The target was an amine oxidase from Pseudomonadota.

Target sequence: MTINPNADSIAQFCRYIDDCKPALKAQYQQLLAQDLSRQQWDGCFQRNVSAVLAQAYDEALAHLKTLPFDSAATPVNRGLSELTRQALTAFDGFVDDFLVFVVDTHRTSCALSNFPDEHKPDKAYVNEVKHEIAGLWWNFALNVNGHFLECG

Starting minibinder sequence: LRELLDEIEETNDKDELIDLAIEFMREIMGDDEEISEQAERQFRYFSNDDIREVVLRMFRHYEKLDDF

Structure prediction before any mutation:
């Protein structure tokens, strides 16, 4: 059986991302519960989502850099690396799953606590979080691709 | 931001596409000279479709909270 060494490293990265999911979700729940218990609605959505995702992006990039990648398997075109596409696809799935979890957790907490719908995050804060998440993704994507272009 | 994305989808000139992609990035994350220079260096080696793919992936994450 012939196994691409880079495919094995990407699979390990995917496993790392999956293994991190429960801890990050628990962290968000703790932060949300703390903010709700203090009735601190201003910025709690932005602070909690942005902080958890920033940490996740930093840890994912650091972990990716520890994995062995064969430079001989680096794409010839020197553009957007196929390894980059694979790494981003794996992490995009995690981000999507986390955001769904955040929305569901927030709605459930409000319903169980009998808080009115006006405790939804302010639209201005949601828009700011959208900018922060996209910026974190952009920085992550370019650093990931730069890493693969240098080593493979 | 949608208007800029539309221009990125239609522009075929590489230099113009790179400028638009960096402008798109700056609209979302603000000025960061190091990130802008990194993006410009990498995009010079991208096909136009690869540049569009990166921008579209970024935009998908930007839109994710619209459901919230």
């Amino acid at each position: 059986m012939t196994i691409n060494p880079n495919a094995d490293s990407i699979a390990q990265f995917c496993r790392y991302i999956d293994d991190c999911k429960p801890a990050l979700k628990a962290q968000y729940q703790q932060l949300l519960a703390q903010d709700l218990s203090r009735q601190q609605w201003d910025g709690c959505f932005q602070r909690n989502v942005s902080a958890v995702l920033a940490q996740a992006y930093d840890e994912a990039l650091a972990h990716l850099k520890t994995l062995p990648f064969d430079s001989a398997a680096t794409p010839v075109n020197r553009g957007l690396s196929e390894l980059t596409r694979q790494a981003l696809t794996a992490f995009d799935g995690f981000v999507d799953d986390f955001l769904v979890f955040v929305v569901d957790t927030h709605r459930t907490s409000c319903a169980l606590s009998n808080f009115p719908d006006e405790h939804k995050p302010d639209k201005a804060y949601v828009n700011e979080v959208k900018h922060e998440i996209a910026g974190l993704w952009w920085n992550f994507a370019l650093n990931v691709n730069g890493h693969f272009l240098e080593c493979g | 931001l949608r208007e800029l994305l539309d221009e990125i989808e239609e522009t075929n000139d590489k230099d113009e596409l790179i400028d638009l992609a960096i402008e798109f990035m700056r609209e979302i994350m603000g000025d960061d000279e190091e990130i802008s220079e990194q993006a410009e260096r990498q995009f010079r080696y991208f096909s136009n479709d690869d540049i569009r793919e990166v921008v579209l992936r970024m935009f998908r994450h930007y839109e994710k909270l619209d459901d919230f």

All structures and binding outcomes described here were computed, and none was measured.

The F68L mutant was predicted to bind more tightly than the starting design. At the binder's C terminus, F68 had rested against target residues F45, V103, H106, P121 and V126. Leucine kept F45, V103 and H106 but no longer reached the others. Contacts also shifted far from the mutation, with binder F43 meeting target L142 and binder E53 losing its salt bridge to target R85. The local contacts did not explain the gain. F68L became the baseline.

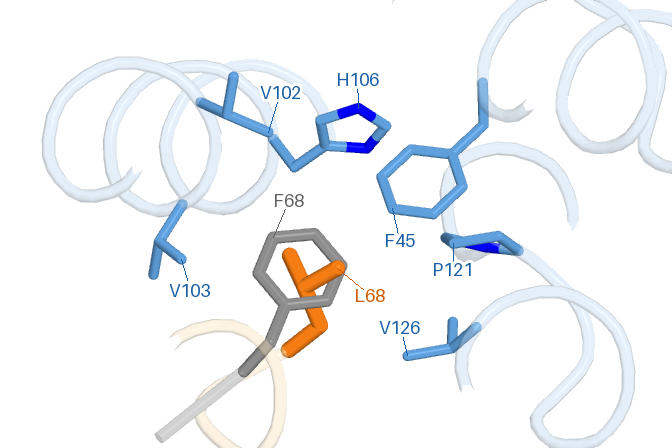
F68L beside target F45, V103, H106, P121 and V126, with the old side chain in gray, the new one in orange and target residues in blue. Dashes in these pictures mark polar contacts in a single prediction; the text goes by what most predictions agree on, which may be fewer bonds.

M58L, in binder helix 4, left predicted affinity about unchanged. Methionine had lain against target A134, W137 and W138, and leucine retained A134 and W137. Binder Q38 and A39 picked up contacts with target W138, which may have compensated for the shorter side chain. The mutation was not kept.

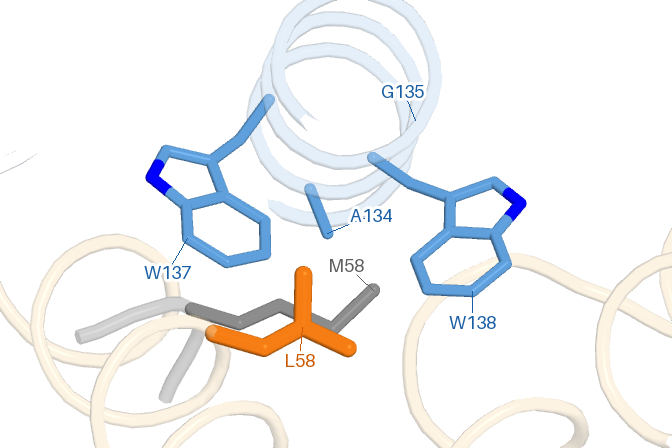
M58L with target A134, G135, W137 and W138.

M58E, at the same position, was computed to be strongly unfavorable. The mutant could not be placed reliably on the target, so its contacts were unknown. A likely cause was the cost of burying a carboxylate among target A134, W137 and W138, where nonpolar methionine and leucine had both been accommodated. The baseline retained M58.

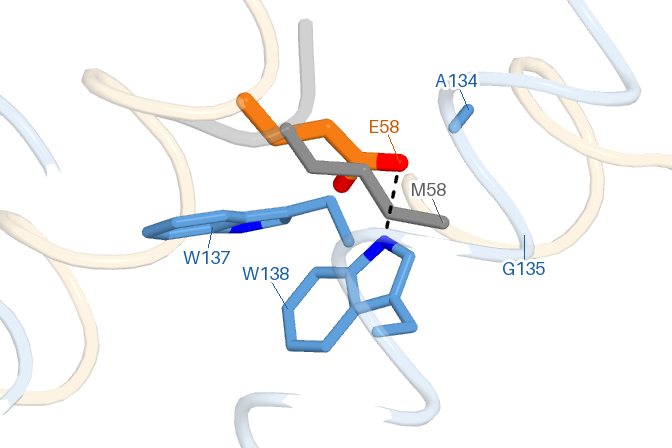
M58E shown against target A134, G135, W137 and W138.

With M25Q, in binder helix 2, predicted affinity rose. Both side chains leaned on target W138, and the only change elsewhere was the loss of a hydrogen bond from binder Q42 to target N145. An amide might suit a partly solvated position better than methionine, but the contacts offered no clear explanation. M25Q joined F68L in the baseline.

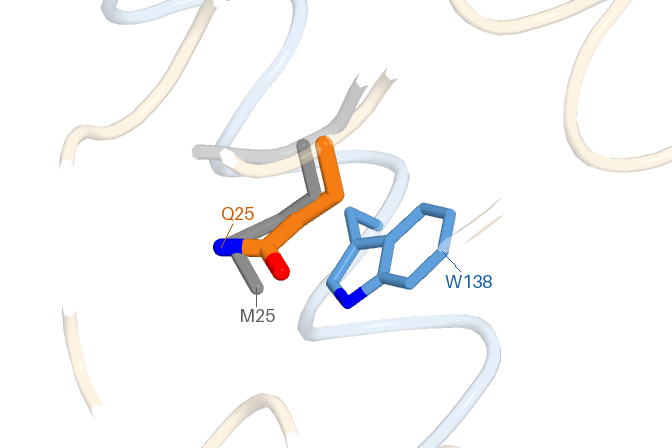
M25Q next to target W138.

The A39V mutant, altered in binder helix 3, was predicted to bind more weakly. Valine touched target W138 and L142, as alanine had. Around it, binder Q25 and Q42 gained hydrogen bonds, but binder F43 lost target L142, and binder V54 lost target A141 and a backbone hydrogen bond to target W137. The bulkier, β-branched side chain may have displaced its neighbors. Alanine was retained.

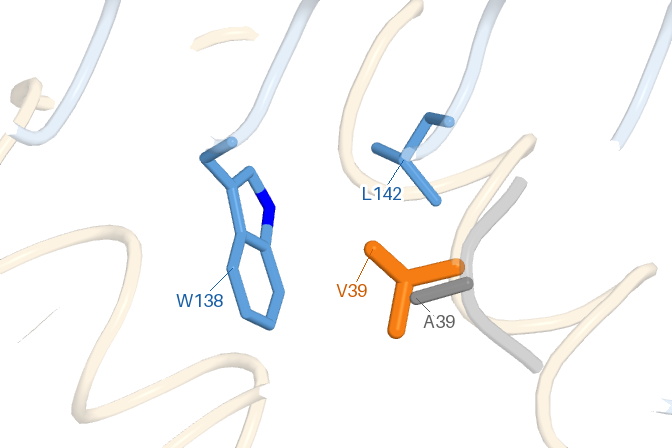
A39V with target W138 and L142.

Q38R, also in helix 3, was computed to be roughly neutral. Arginine preserved the glutamine's contact with target L142, extended to target N143, and formed hydrogen bonds to N143 and the L142 backbone. These additions may have been offset by the cost of desolvating and ordering a long, charged side chain. The baseline did not change.

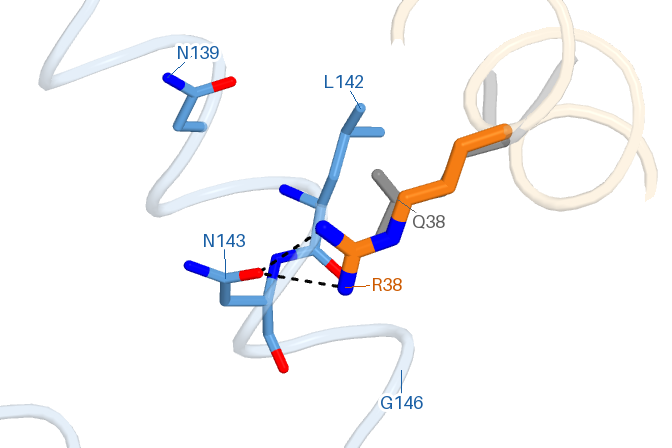
Q38R near target N139, L142, N143 and G146.

Predicted affinity fell with Y45N, at the end of binder helix 3. The tyrosine had covered a hydrophobic patch formed by target V76, L80 and L149. Asparagine gave up this packing and made a backbone-to-backbone hydrogen bond with target G79, apparently too little to replace the buried ring surface. Y45 stayed in the baseline.

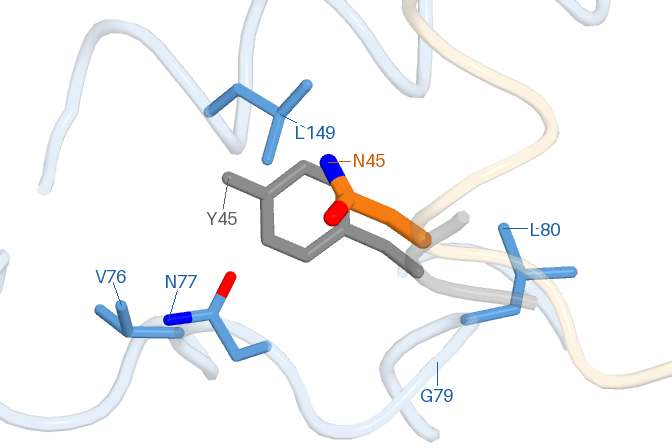
Y45N alongside target V76, N77, G79, L80 and L149.

The V54A mutant, altered in binder helix 4, was predicted to bind much more weakly. Valine had sat against target W138 and A141 and made a backbone hydrogen bond to target W137. No trustworthy arrangement of the complex emerged with alanine. Trimming the side chain plausibly left a gap in the hydrophobic center of the interface, and the mutation was dropped.

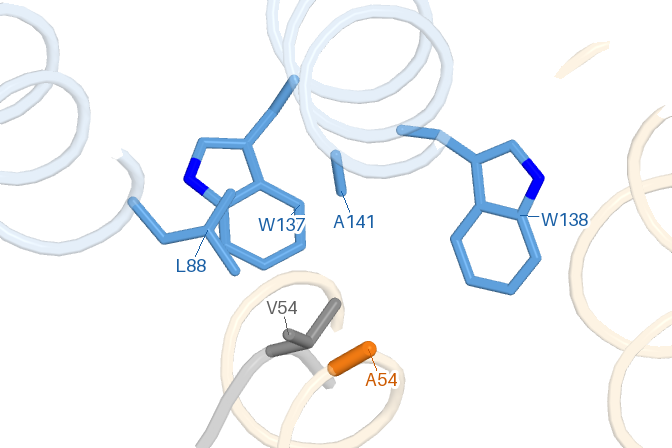
V54A with target L88, W137, W138 and A141.

V54M, at the same position, was computed to be favorable. Methionine lacked the valine's backbone hydrogen bond but kept target W138 and A141 and added packing against target W137 and L142. Its longer, flexible side chain probably filled the space more completely. Hydrogen bonds also appeared from binder Q25, Q38 and Q42 to target W138, N143 and N145, respectively, although helix 3 lost some packing. The baseline now carried F68L, M25Q and V54M.

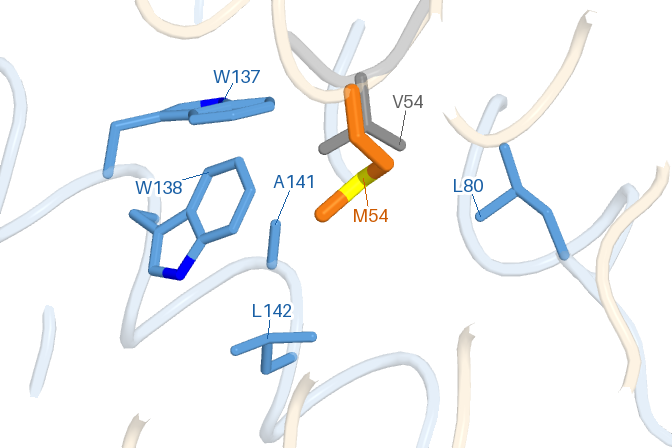
V54M with target L80, W137, W138, A141 and L142, the old binder superimposed on the new pose.

With F43H, in binder helix 3, predicted affinity fell sharply. Histidine still met target W138, as phenylalanine had, but the hydrogen bonds from binder Q25 to target W138 and from binder Q38 to target N143 disappeared. The polar imidazole may have been costly to bury beside the tryptophan, which suggested that an aromatic ring alone was insufficient. F43 was retained.

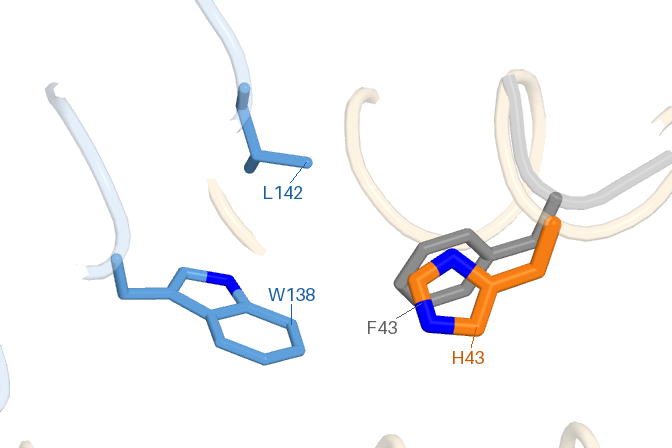
F43H beside target W138 and L142.

The H61Q mutant, altered in binder helix 4, was predicted to bind about as tightly as the baseline. Glutamine reproduced the histidine's hydrogen bond to target D92 and its packing against target A134 and W137. A hydrogen-bond donor of similar reach therefore seemed to serve as well as the ring. The mutation was not carried forward.

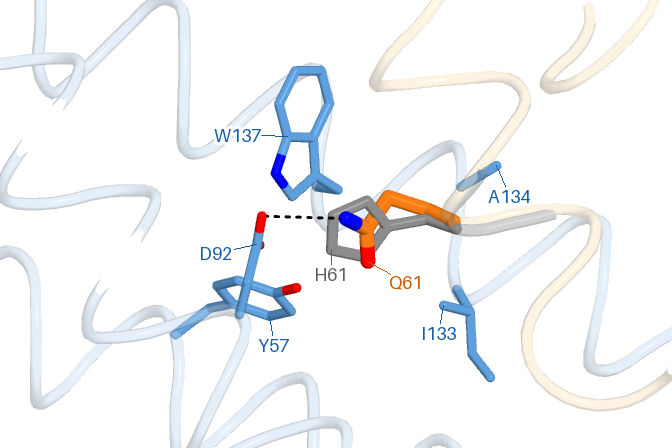
H61Q among target Y57, D92, I133, A134 and W137.

I35V, in binder helix 3, made little difference to predicted affinity. Isoleucine had only grazed target W138, N139 and L142, and valine remained in marginal contact with W138 and N139. The lost carbon presumably contributed little at this peripheral position. The baseline kept I35.

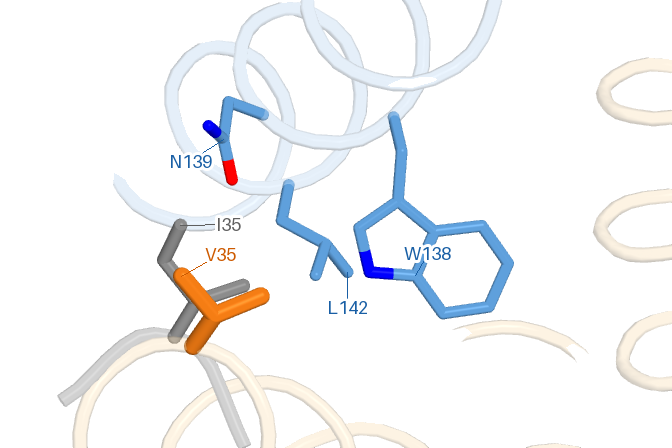
I35V near target W138, N139 and L142.

Q38M was computed to be neither favorable nor unfavorable. Methionine lay along target L142 and N143, replacing the glutamine's hydrogen bond to N143 with packing. Together with Q38R, this suggested that binder position 38 accepted long side chains whether polar, charged or nonpolar. Glutamine remained in place.

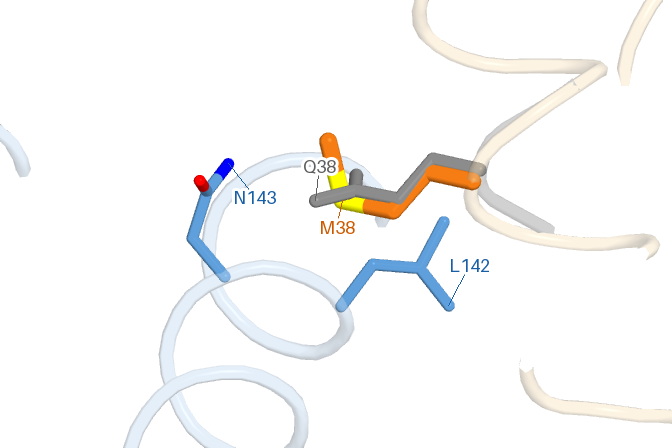
Q38M with target L142 and N143.

The F43I mutant was predicted to bind more weakly. Isoleucine lost the phenylalanine's contact with target W138 and only brushed target L142, while binder Q25 and Q38 lost their hydrogen bonds to the target. The penalty was smaller than with histidine, consistent with a position where hydrophobicity mattered most and the reach of the ring also helped. The mutation was discarded.

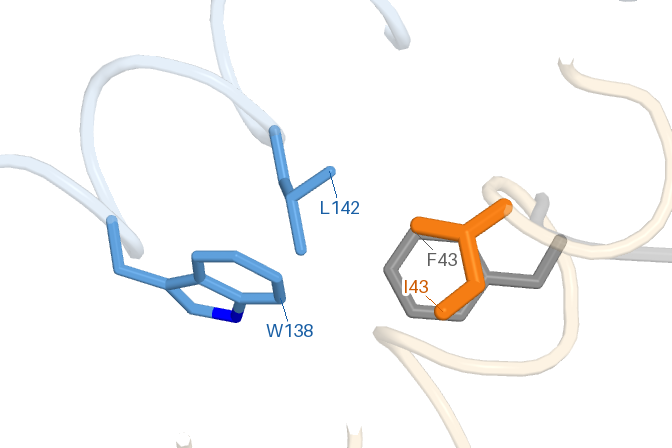
F43I shown against target W138 and L142.

Q42M, in binder helix 3, was computed to be highly unfavorable. Glutamine had hydrogen-bonded to target N145 and the backbone of target L142 while touching target L149. Methionine spread across target L142, N145, G146 and L149 but made neither bond. The broader packing apparently could not replace the amide, perhaps because it covered polar target groups without offering them a partner. The baseline retained Q42.

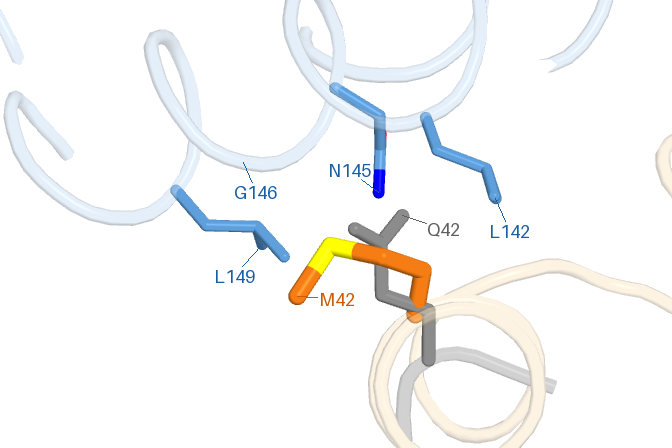
Q42M alongside target L142, N145, G146 and L149.

Predicted affinity fell steeply with V55G, in binder helix 4. Valine had been in contact with target W138, which glycine scarcely reached. More distant contacts were also lost, including binder Y62 with target A134 and binder L68 with target L99. Glycine probably both removed nonpolar surface and loosened the helix that carried much of the interface. V55 was kept.

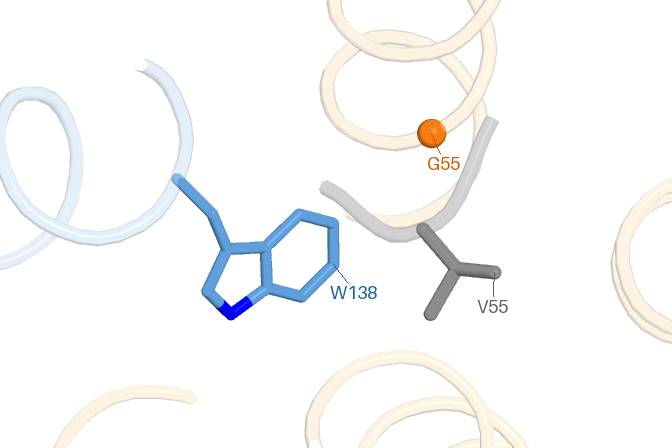
V55G next to target W138.

M58E, tried again on the baseline that now included Q25 and M54, was predicted to bind far more weakly. This time glutamate was modelled in the methionine's place against target A134, W137 and W138, while binder V55 lost contact with W138. The unchanged partners at position 58 supported the inference that burying a charge was the main cost. Methionine was retained.

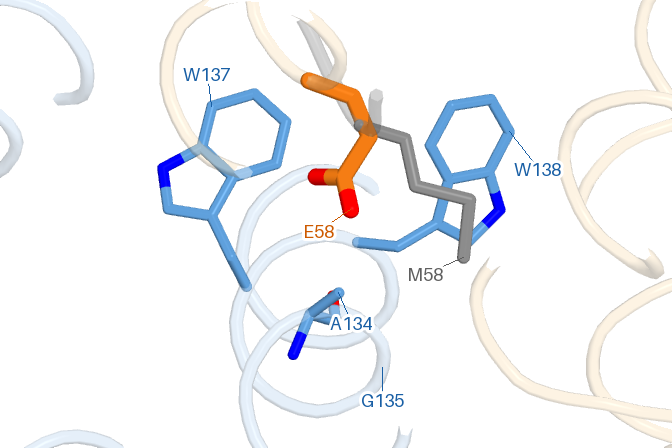
M58E among target A134, G135, W137 and W138.

M54W was computed to be unfavorable. Tryptophan kept the methionine's contacts with target W137, W138, A141 and L142 and also reached target L80. However, target W138 lost its hydrogen bond with binder Q25 and its packing with binder V55. The rigid indole may have crowded a space that alanine and valine underfilled and methionine fitted. M54 stayed in the baseline.

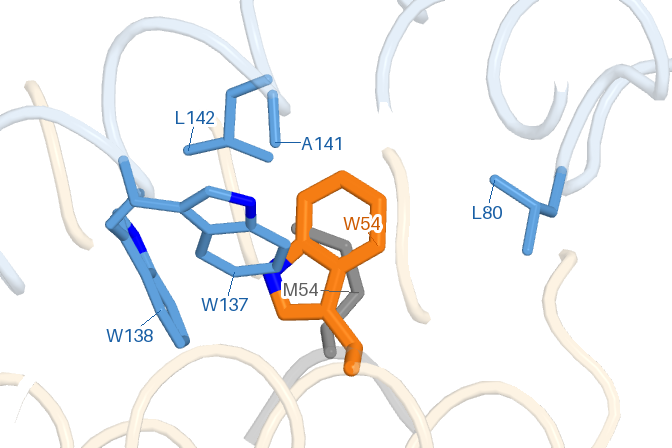
M54W with target L80, W137, W138, A141 and L142.

With I35P, predicted affinity fell markedly. Like isoleucine, proline made only glancing contact with target W138 and L142, but W138 lost its hydrogen bond with binder Q25 and its packing with binder M54. Since valine had been tolerated here, the likely cause was distortion of helix 3 by proline, which lacks a backbone amide hydrogen. The mutation was not adopted.

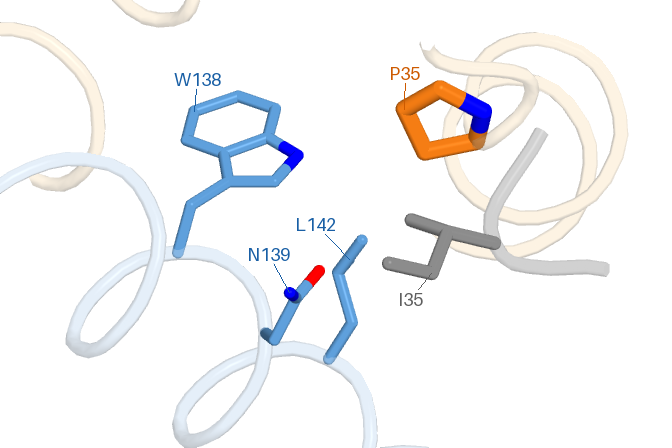
I35P beside target W138, N139 and L142.

The best design overall combined M25Q, V54M and F68L. It was predicted to bind far more tightly than the starting design, and its interface was modelled with confidence.

Final minibinder sequence: LRELLDEIEETNDKDELIDLAIEFQREIMGDDEEISEQAERQFRYFSNDDIREMVLRMFRHYEKLDDL

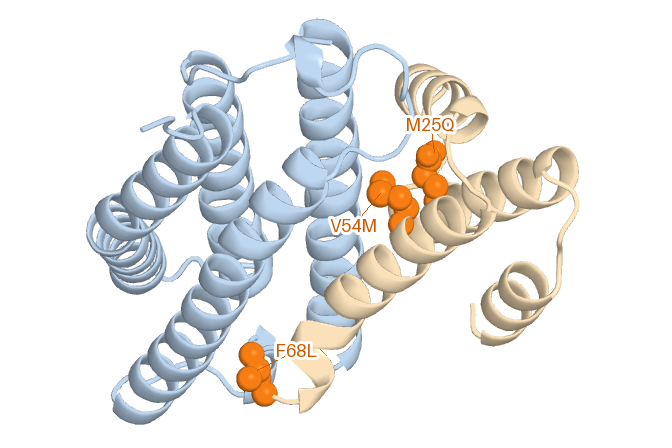
The whole final complex, with the target in pale blue, the binder in pale orange and the side chains introduced by M25Q, V54M and F68L as orange spheres.

Taken together, the predictions favored a closely fitted hydrophobic core around target A134, W137, W138, A141 and L142. On the binder, this meant flexible methionine at 54, valine at 55, methionine or leucine at 58, phenylalanine at 43 and a small alanine at 39. Around that core they favored glutamine at 25 beside target W138, a hydrogen-bonding glutamine at 42 facing target N145 and the L142 backbone, and tyrosine at 45 by the target loop containing R78. Leucine was preferred to phenylalanine at 68, where it finally lay against target L99, V100 and V103.

Binder position 61 accepted histidine or glutamine as a partner for target D92, position 38 tolerated varied long side chains, and position 35 took isoleucine or valine. The final model also held salt bridges from binder D50 and E53 to target R85, and from binder R57, K64 and D66 to target D92, D96 and K130, respectively, although no mutant changed those binder residues.

The predictions argued most strongly against charge or polarity in the core (M58E, F43H), truncation of core side chains (V54A, V55G), loss of the amide at 42 and proline in helix 3. They also disfavored excess bulk (A39V, M54W) and removal of the rings at 43 and 45. Additional contacts alone did not reliably raise predicted affinity, which appeared to depend on matching each side chain's size and polarity to its site.